Side-chain choices in a minibinder against a V1 ATPase subunit H domain

This site asks a binder to cover a hydrophobic, largely helical surface while also satisfying the charged and polar side chains around it. The target is an ATPase V1 complex subunit H C-terminal domain-containing protein from Stramenopiles, and the binder is a 70-residue minibinder. The structures and binding effects described here, however plausible, are computed and not measured.

Target sequence: MTRWEVYKNEVESGHLQWGSTHTEAFFKENARMIEGSDGDFHLLKVLIALLSNHDEEVAAVACYDIGEFVRHYPNGRAIAKRLGAKDVVMPLIEHENVELQRHALQCVSKIMVNNWEYVK

Starting binder: SAEERELSALANIFKLLIKVENGVPGKKELLDEAFEYYKIFVPAKFGPDAGFTDAILREHLLDFADFVIN

A model of the two together, with the target as the first chain:
Amino acid sequence: MTRWEVYKNEVESGHLQWGSTHTEAFFKENARMIEGSDGDFHLLKVLIALLSNHDEEVAAVACYDIGEFVRHYPNGRAIAKRLGAKDVVMPLIEHENVELQRHALQCVSKIMVNNWEYVK
Amino acid sequence: SAEERELSALANIFKLLIKVENGVPGKKELLDEAFEYYKIFVPAKFGPDAGFTDAILREHLLDFADFVIN
């Protein structure tokens, strides 16, 4: 099973855990795969839904993955906005769980730098 | 730490932008205050010499505010 297939199965299961598929290196190679064969961004929709998961680690991993998708996929900011990511992440930036709050804020900061031609 | 400065500045920017969205009077003053935090946020995230001017940073803040509000 490829690393992509491992990732896809994990996301679809909803049981996200920190690991080697939740890294900059993974998304640098695989962000394009999130588009899906139908161009519907199915896995991104699942990740956005997981932001509301009762398990704070699942929500934190979802924040990270969305942020990395936005950084590495062309026009990822616009796609994530179209799918409603902003409205779901916004409540998390003030979440009582410090780690989830940190990942939510990092997710937004990654959105701000993506597609900036003059920011390095 | 740089991460602490980044996240603290970002949280304050969001707080101010939420006030703008909610119609709190003094939109210009709120955005000017958010800009002061943005000048902390950017070097904390990208390093102290990220190659930007105040004009570029203000343009980025307005794009970010539009993303947050809309």
């Amino acid at each position: 099973m490829t690393r992509w297939e491992v990732y896809k199965n994990e996301v679809e299961s909803g049981h996200l855990q920190w690991g080697s598929t939740h890294t900059e290196a993974f998304f640098k190679e695989n962000a394009r795969m999130i588009e899906g064969s139908d161009g519907d961004f199915h896995l991104l929709k699942v990740l956005i839904a997981l932001l509301s998961n009762h398990d704070e680690e699942v929500a934190a991993v979802a924040c990270y993955d969305i942020g990395e998708f936005v950084r590495h996929y062309p026009n990822g900011r616009a796609i994530a906005k179209r799918l409603g990511a902003k409205d779901v992440v916004m409540p998390l930036i003030e979440h009582e769980n410090v780690e989830l709050q940190r990942h939510a804020l990092q997710c937004v900061s990654k959105i701000m730098v993506n597609n900036w031609e003059y920011v390095k | 730490s740089a991460e602490e400065r980044e996240l603290s500045a970002l949280a304050n920017i969001f707080k101010l932008l939420i006030k703008v969205e909610n119609g709190v009077p003094g939109k210009k003053e709120l955005l000017d205050e958010a800009f002061e935090y943005y000048k902390i946020f950017v070097p904390a995230k990208f390093g102290p010499d990220a190659g930007f001017t105040d004009a570029i940073l203000r343009e980025h803040l307005l794009d970010f505010a539009d993303f947050v509000i809309n």

Binder helix 1 lies along target M90, I93 and the stretch from R102 to S109. Helix 2 meets target M112, V113 and W116, and helix 3 reaches from W116 and V119 across to R77, K81 and K86. Each design is made from the incumbent, meaning the best design so far, and is compared with it.

1. E6D shortens a helix 1 glutamate that hydrogen bonds to target S109. The predicted result is a loss of binding relative to the starting design, which remains the incumbent. No reliable pose emerges, so the new contacts are unknown. Aspartate keeps the charge but has one methylene fewer, which suggests that charge alone is not enough here and that reach matters.

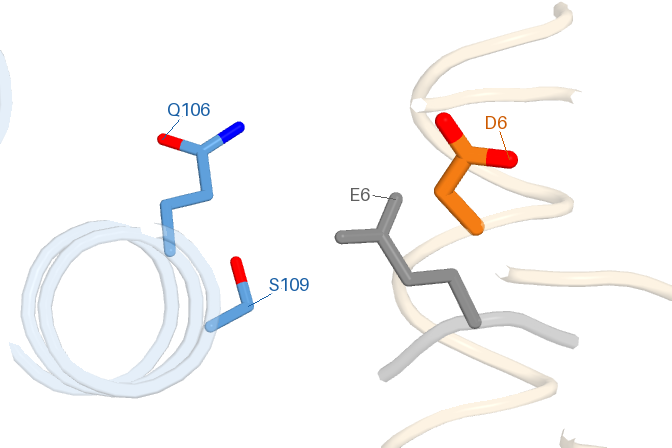
E6D beside target Q106 and S109, with the old side chain gray, the new one orange and target residues blue. These views use one predicted model apiece and draw its polar contacts as dashes; the description keeps to bonds found in a majority of the models.

2. E3N replaces a helix 1 glutamate that forms a salt bridge with target R102 and a hydrogen bond with Q106. According to the structural model, the mutation decreases binding, and it is dropped. This complex cannot be placed with confidence either. Asparagine is shorter and neutral, so losing the charge pair is a reasonable guess at the cause.

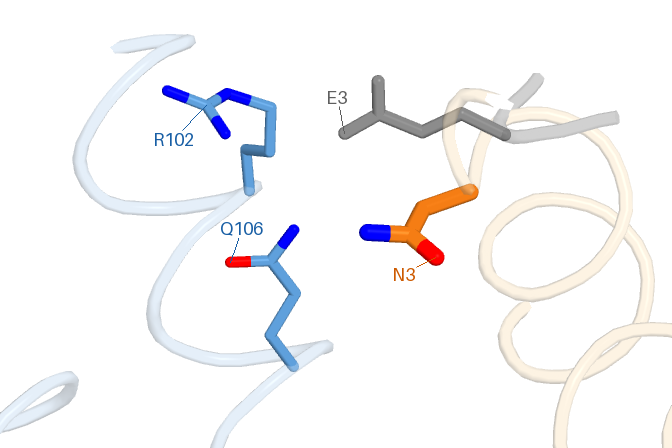
E3N with target R102 and Q106.

3. A11Y+F67W enlarges two side chains. On helix 1, A11 only grazes target L105. On helix 3, F67 rests against target R77, K81 and I111, with a backbone hydrogen bond to K86. With this pair, the binder is predicted to bind far more avidly, and it becomes the incumbent. Y11 meets target I93 and E94 and hydrogen bonds to E94. W67 retains the old packing partners, adds packing against K86, hydrogen bonds to the R77 backbone and makes a backbone hydrogen bond to K81. Binder E21 also gains a salt bridge to target K86. Both new rings offer more surface plus a polar group, which probably helps, but neither mutation can be credited separately.

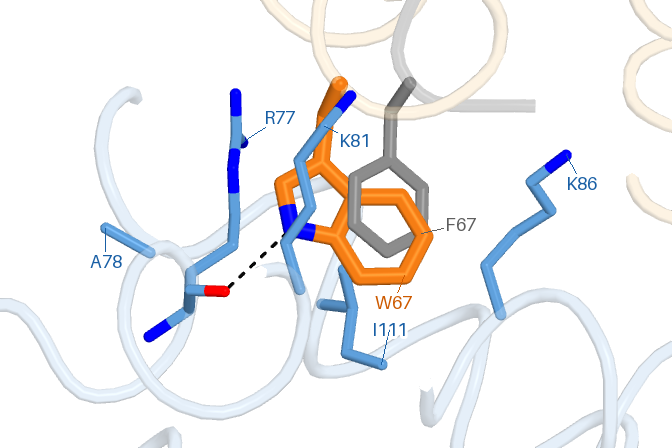
F67W among target R77, A78, K81, K86 and I111.

4. F14L changes a helix 1 phenylalanine lying against target K86, M90 and I93. As a result, predicted affinity is gained, and L14 is carried forward. The leucine keeps M90 and I93 and exchanges K86 for V108, while binder F41 picks up target S109. A branched aliphatic side chain may fit this nonpolar patch better than a flat, rigid ring.

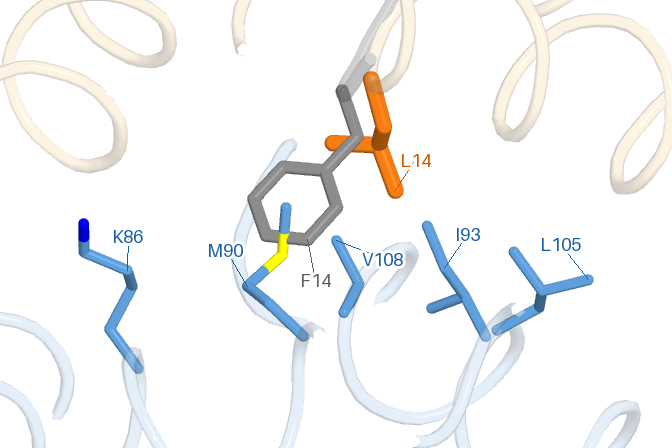
F14L with target K86, M90, I93, L105 and V108.

5. I13L swaps isomers at a helix 1 position touching target M112. The computed effect is roughly neutral for binding, so I13 stays. Leucine touches the same methionine, and the two shapes seem interchangeable for that job. Elsewhere, binder Y11 gains contact with target L105, while binder E21 comes near the like charge of target D87.

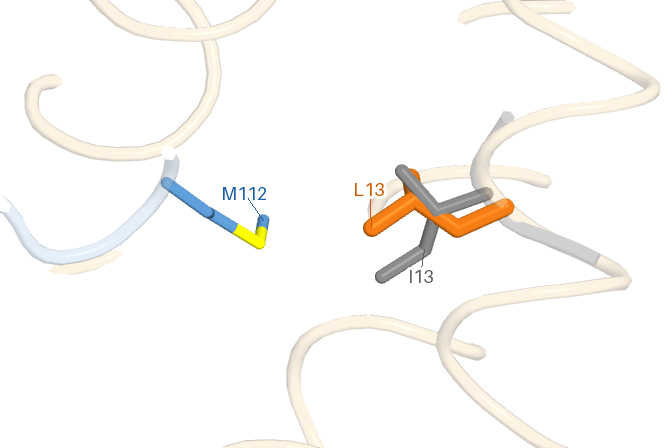
I13L next to target M112.

6. I69Y alters a residue near the end of helix 3 that has no persistent contact with the target. Once it is made, the modelled interaction is strengthened, and this design takes over as incumbent. Y69 itself only brushes target K86, so direct contact hardly explains the gain. The effect may be indirect: binder W67 adds packing with target M90 and a backbone hydrogen bond to K86, and binder F41 reaches target W116. Against that, binder Y11, I13 and I18 each lose a packing contact.

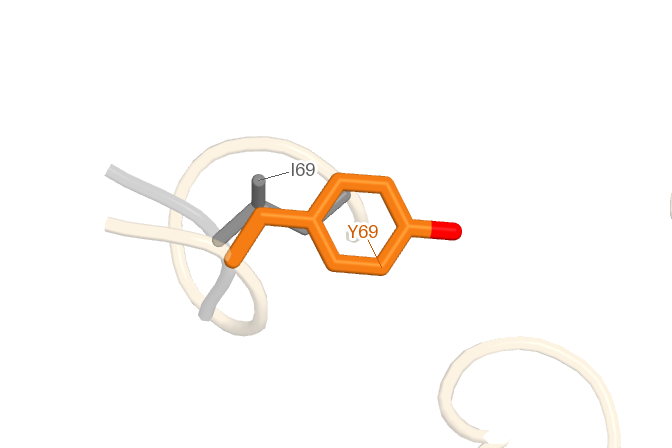
I69Y, with no target residue near enough to draw.

7. F52W enlarges a loop phenylalanine that sits against target W116 and K120 in the incumbent. The result is a large loss of predicted binding, and F52 is retained. W52 contacts V119 instead of either former partner. Binder L57 also loses target W116, L10 loses M112, and W67 loses its backbone hydrogen bond to K81. The indole probably cannot fit where the phenyl ring does and disturbs the packing around it.

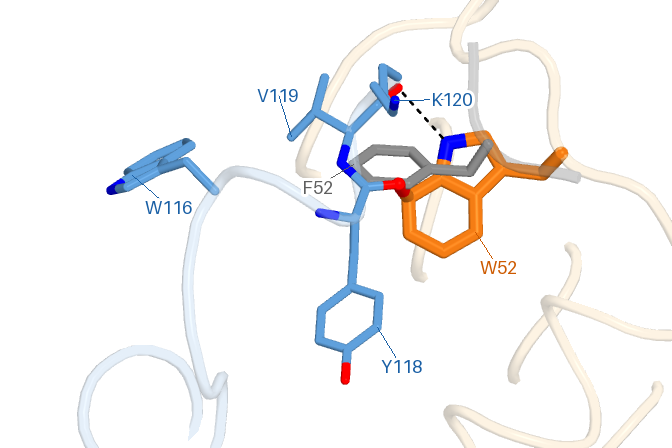
F52W with target W116, Y118, V119 and K120.

8. H60K replaces a helix 3 histidine that lies against target W116 and V119. The model indicates that this decreases binding, so the incumbent stands. Lysine holds on to W116 but not V119. The contact of binder F41 with W116 also goes, as does the backbone hydrogen bond from W67 to target K86. In this background, a compact ring may support the hydrophobic cluster better than a flexible, charged chain.

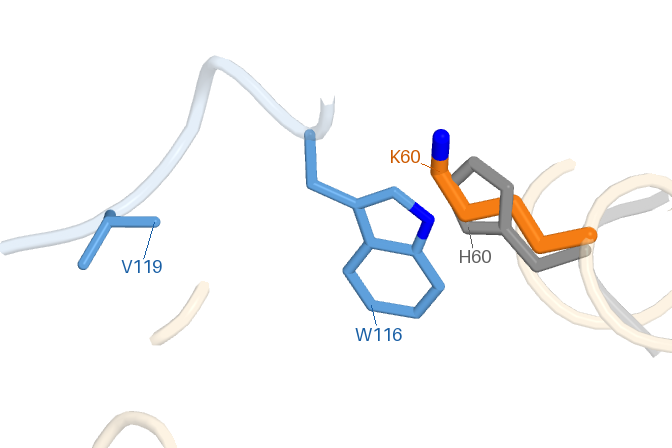
H60K beside target W116 and V119.

9. Y69E puts an acid in place of the tyrosine that skims target K86. The binder is expected to bind about as before, and Y69 is kept. E69 is just as marginal a contact for K86, with no salt bridge, and binder I18 regains target M90. Since such different residues perform alike, the earlier gain may owe more to removing isoleucine than to adding a ring.

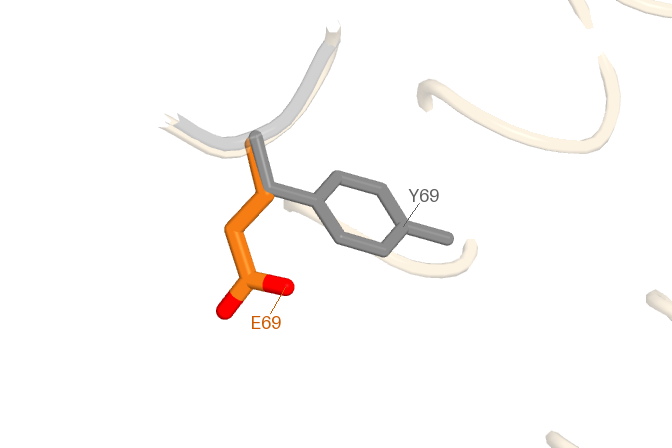
Y69E, with no target residue within drawing distance.

10. Y38T+H60K combines the lysine with a smaller residue on helix 2. Y38 ordinarily covers target M112 and W116, and H60 touches W116 and V119. Predicted affinity is neither clearly gained nor lost, and neither mutation is adopted. T38 has no lasting target contact, K60 touches only W116, and binder L10 and F41 lose target M112 and W116 respectively. Because H60K alone fares worse, Y38T appears to offset it, but the contacts do not show how.

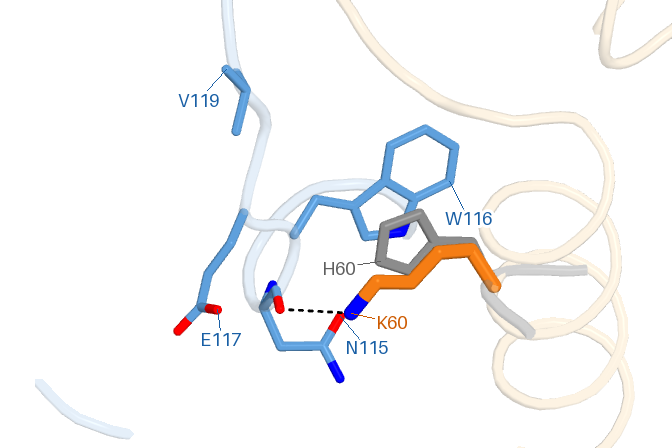
H60K from the double mutant, with target N115, W116, E117 and V119.

11. Y11V removes the helix 1 ring that contacts target E94 and L105 and hydrogen bonds to E94. The effect on binding is computed to be about neutral, leaving Y11 in place. Valine keeps only L105. The salt bridge from binder K15 to target E94 disappears too, along with one packing contact each from L7 and L14. The polar contacts to E94 therefore look dispensable, perhaps because water competes well for them.

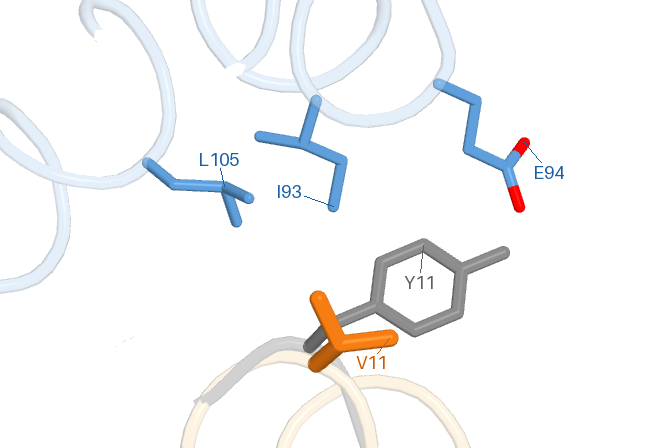
Y11V with target I93, E94 and L105.

12. L7S substitutes a small polar residue for a helix 1 leucine nestled among target R102, L105 and Q106. Once it is made, the predicted interaction is severely undermined, and L7 stays. Serine hydrogen bonds to Q106, but the leucine's packing is gone. Binder E3 loses its own bond to Q106, and F41 and L57 both part from target W116. One new hydrogen bond seems poor compensation for that much buried nonpolar surface.

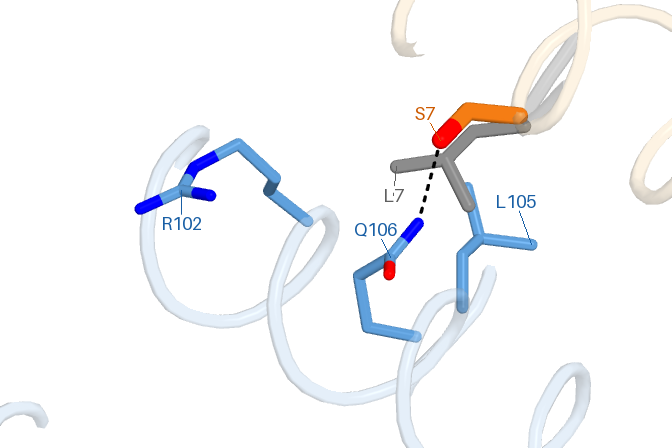
L7S among target R102, L105 and Q106.

13. E6S takes both length and charge from the glutamate that bonds to target S109. The outcome is a large predicted loss relative to the incumbent, which is unchanged. S6 makes no stable target contact. Binder F41 loses target W116, K45 loses its packing with V113, and W67 loses its backbone bond to K86. Serine is probably too short to bridge the gap, in line with the aspartate result.

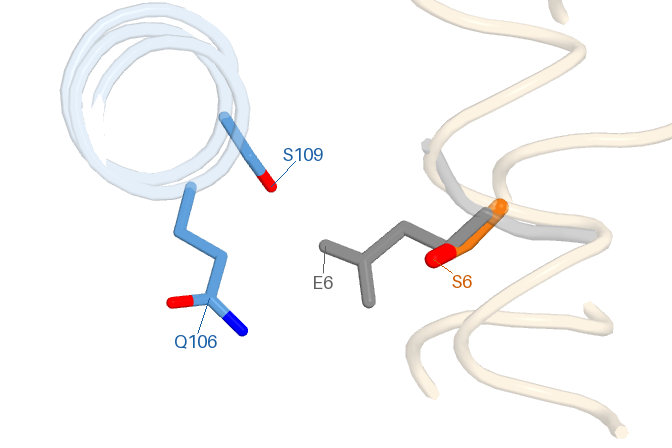
E6S with target Q106 and S109.

14. E6Q+D63P removes two binder acids: E6, the partner of target S109, and D63 on helix 3, which forms a salt bridge with target R77 in the incumbent. According to the model, the pair sharply decreases binding, and it is discarded. The binder shifts on the target, with Q6 bonding to the backbone of target Y118 and P63 making no consistent contact. Binder E3 and L7 lose target R102, and L10 loses V108. Proline lacks the amide hydrogen that a helix uses and may distort helix 3, though either mutation could contribute.

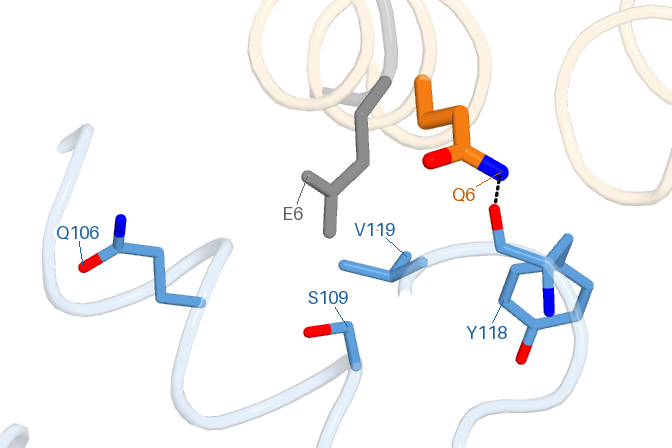
E6Q with target Q106, S109, Y118 and V119.

15. E6Y+H60K changes the glutamate bonded to target S109 along with the histidine on target W116 and V119. With both, the binder is expected to bind less avidly, so the incumbent holds. Y6 leans on target Q106 and hydrogen bonds to it in place of S109, while K60 again touches only W116. H60K alone gives a broadly similar loss, so the tyrosine cannot be singled out. Its length may let it find a polar partner where serine cannot.

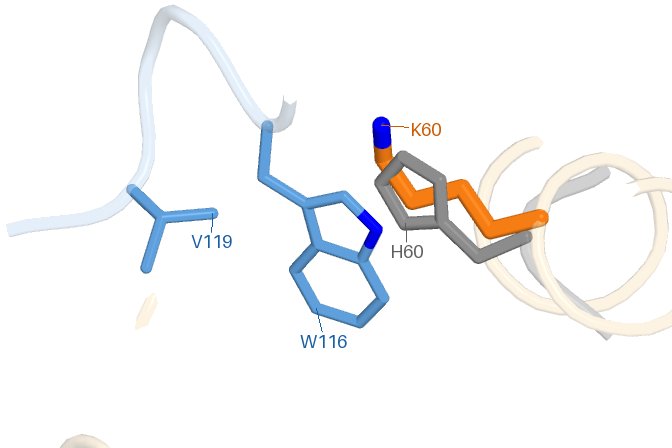
H60K, here paired with E6Y, beside target W116 and V119.

16. D63A removes the helix 3 carboxylate that pairs with target R77. Predicted affinity is lost as a result, and D63 is retained. Alanine has no regular target contact, and binder F41 loses target W116. Since alanine suits a helix well, the missing salt bridge is a likelier cause than backbone strain.

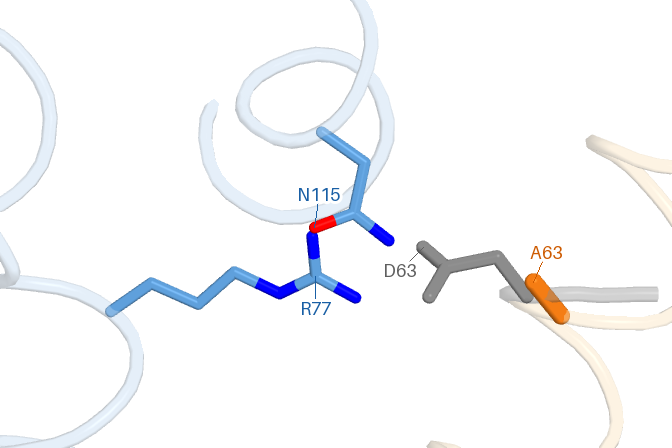
D63A with target R77 and N115.

The best design overall is design 6, which carries A11Y+F14L+F67W+I69Y. It is predicted to bind far better than the start, and its interface is modelled with confidence.

Final binder: SAEERELSALYNILKLLIKVENGVPGKKELLDEAFEYYKIFVPAKFGPDAGFTDAILREHLLDFADWVYN

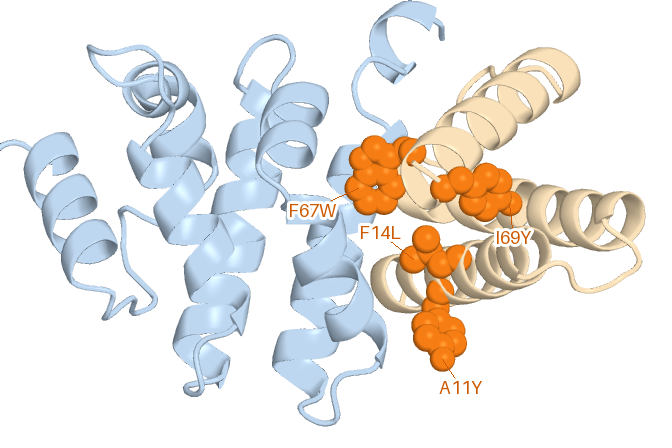
The whole final complex, with the target pale blue, the binder pale orange and side chains that differ from the start as orange spheres.

The predictions favor a closely fitted hydrophobic center. On binder helix 1, leucines at 7, 10 and 14 cover the patch around target L105, V108 and I93, with leucine preferred to serine at 7 and to phenylalanine at 14. Binder F41, F46, F52, L57, H60 and F64 surround target M112, W116 and their neighbors, although only 52 and 60 among these are varied. Position 52 favors phenylalanine over tryptophan, and 60 favors histidine over lysine, at least while Y38 is present. Binder W67 supplies both packing and hydrogen bonds among target R77, K81 and K86, with the caveat that it arrives together with Y11.

Around that center, the predictions favor three binder acids: E3 for target R102, D63 for target R77, and the long E6 side chain for target S109. There is more freedom at binder 11 (tyrosine or valine), 13 (isoleucine or leucine) and 69 (tyrosine or glutamate, in preference to isoleucine). The changes to avoid are shortening residue 6, neutralizing 3 or 63, making 7 small and polar, enlarging 52 and, probably, putting proline into helix 3.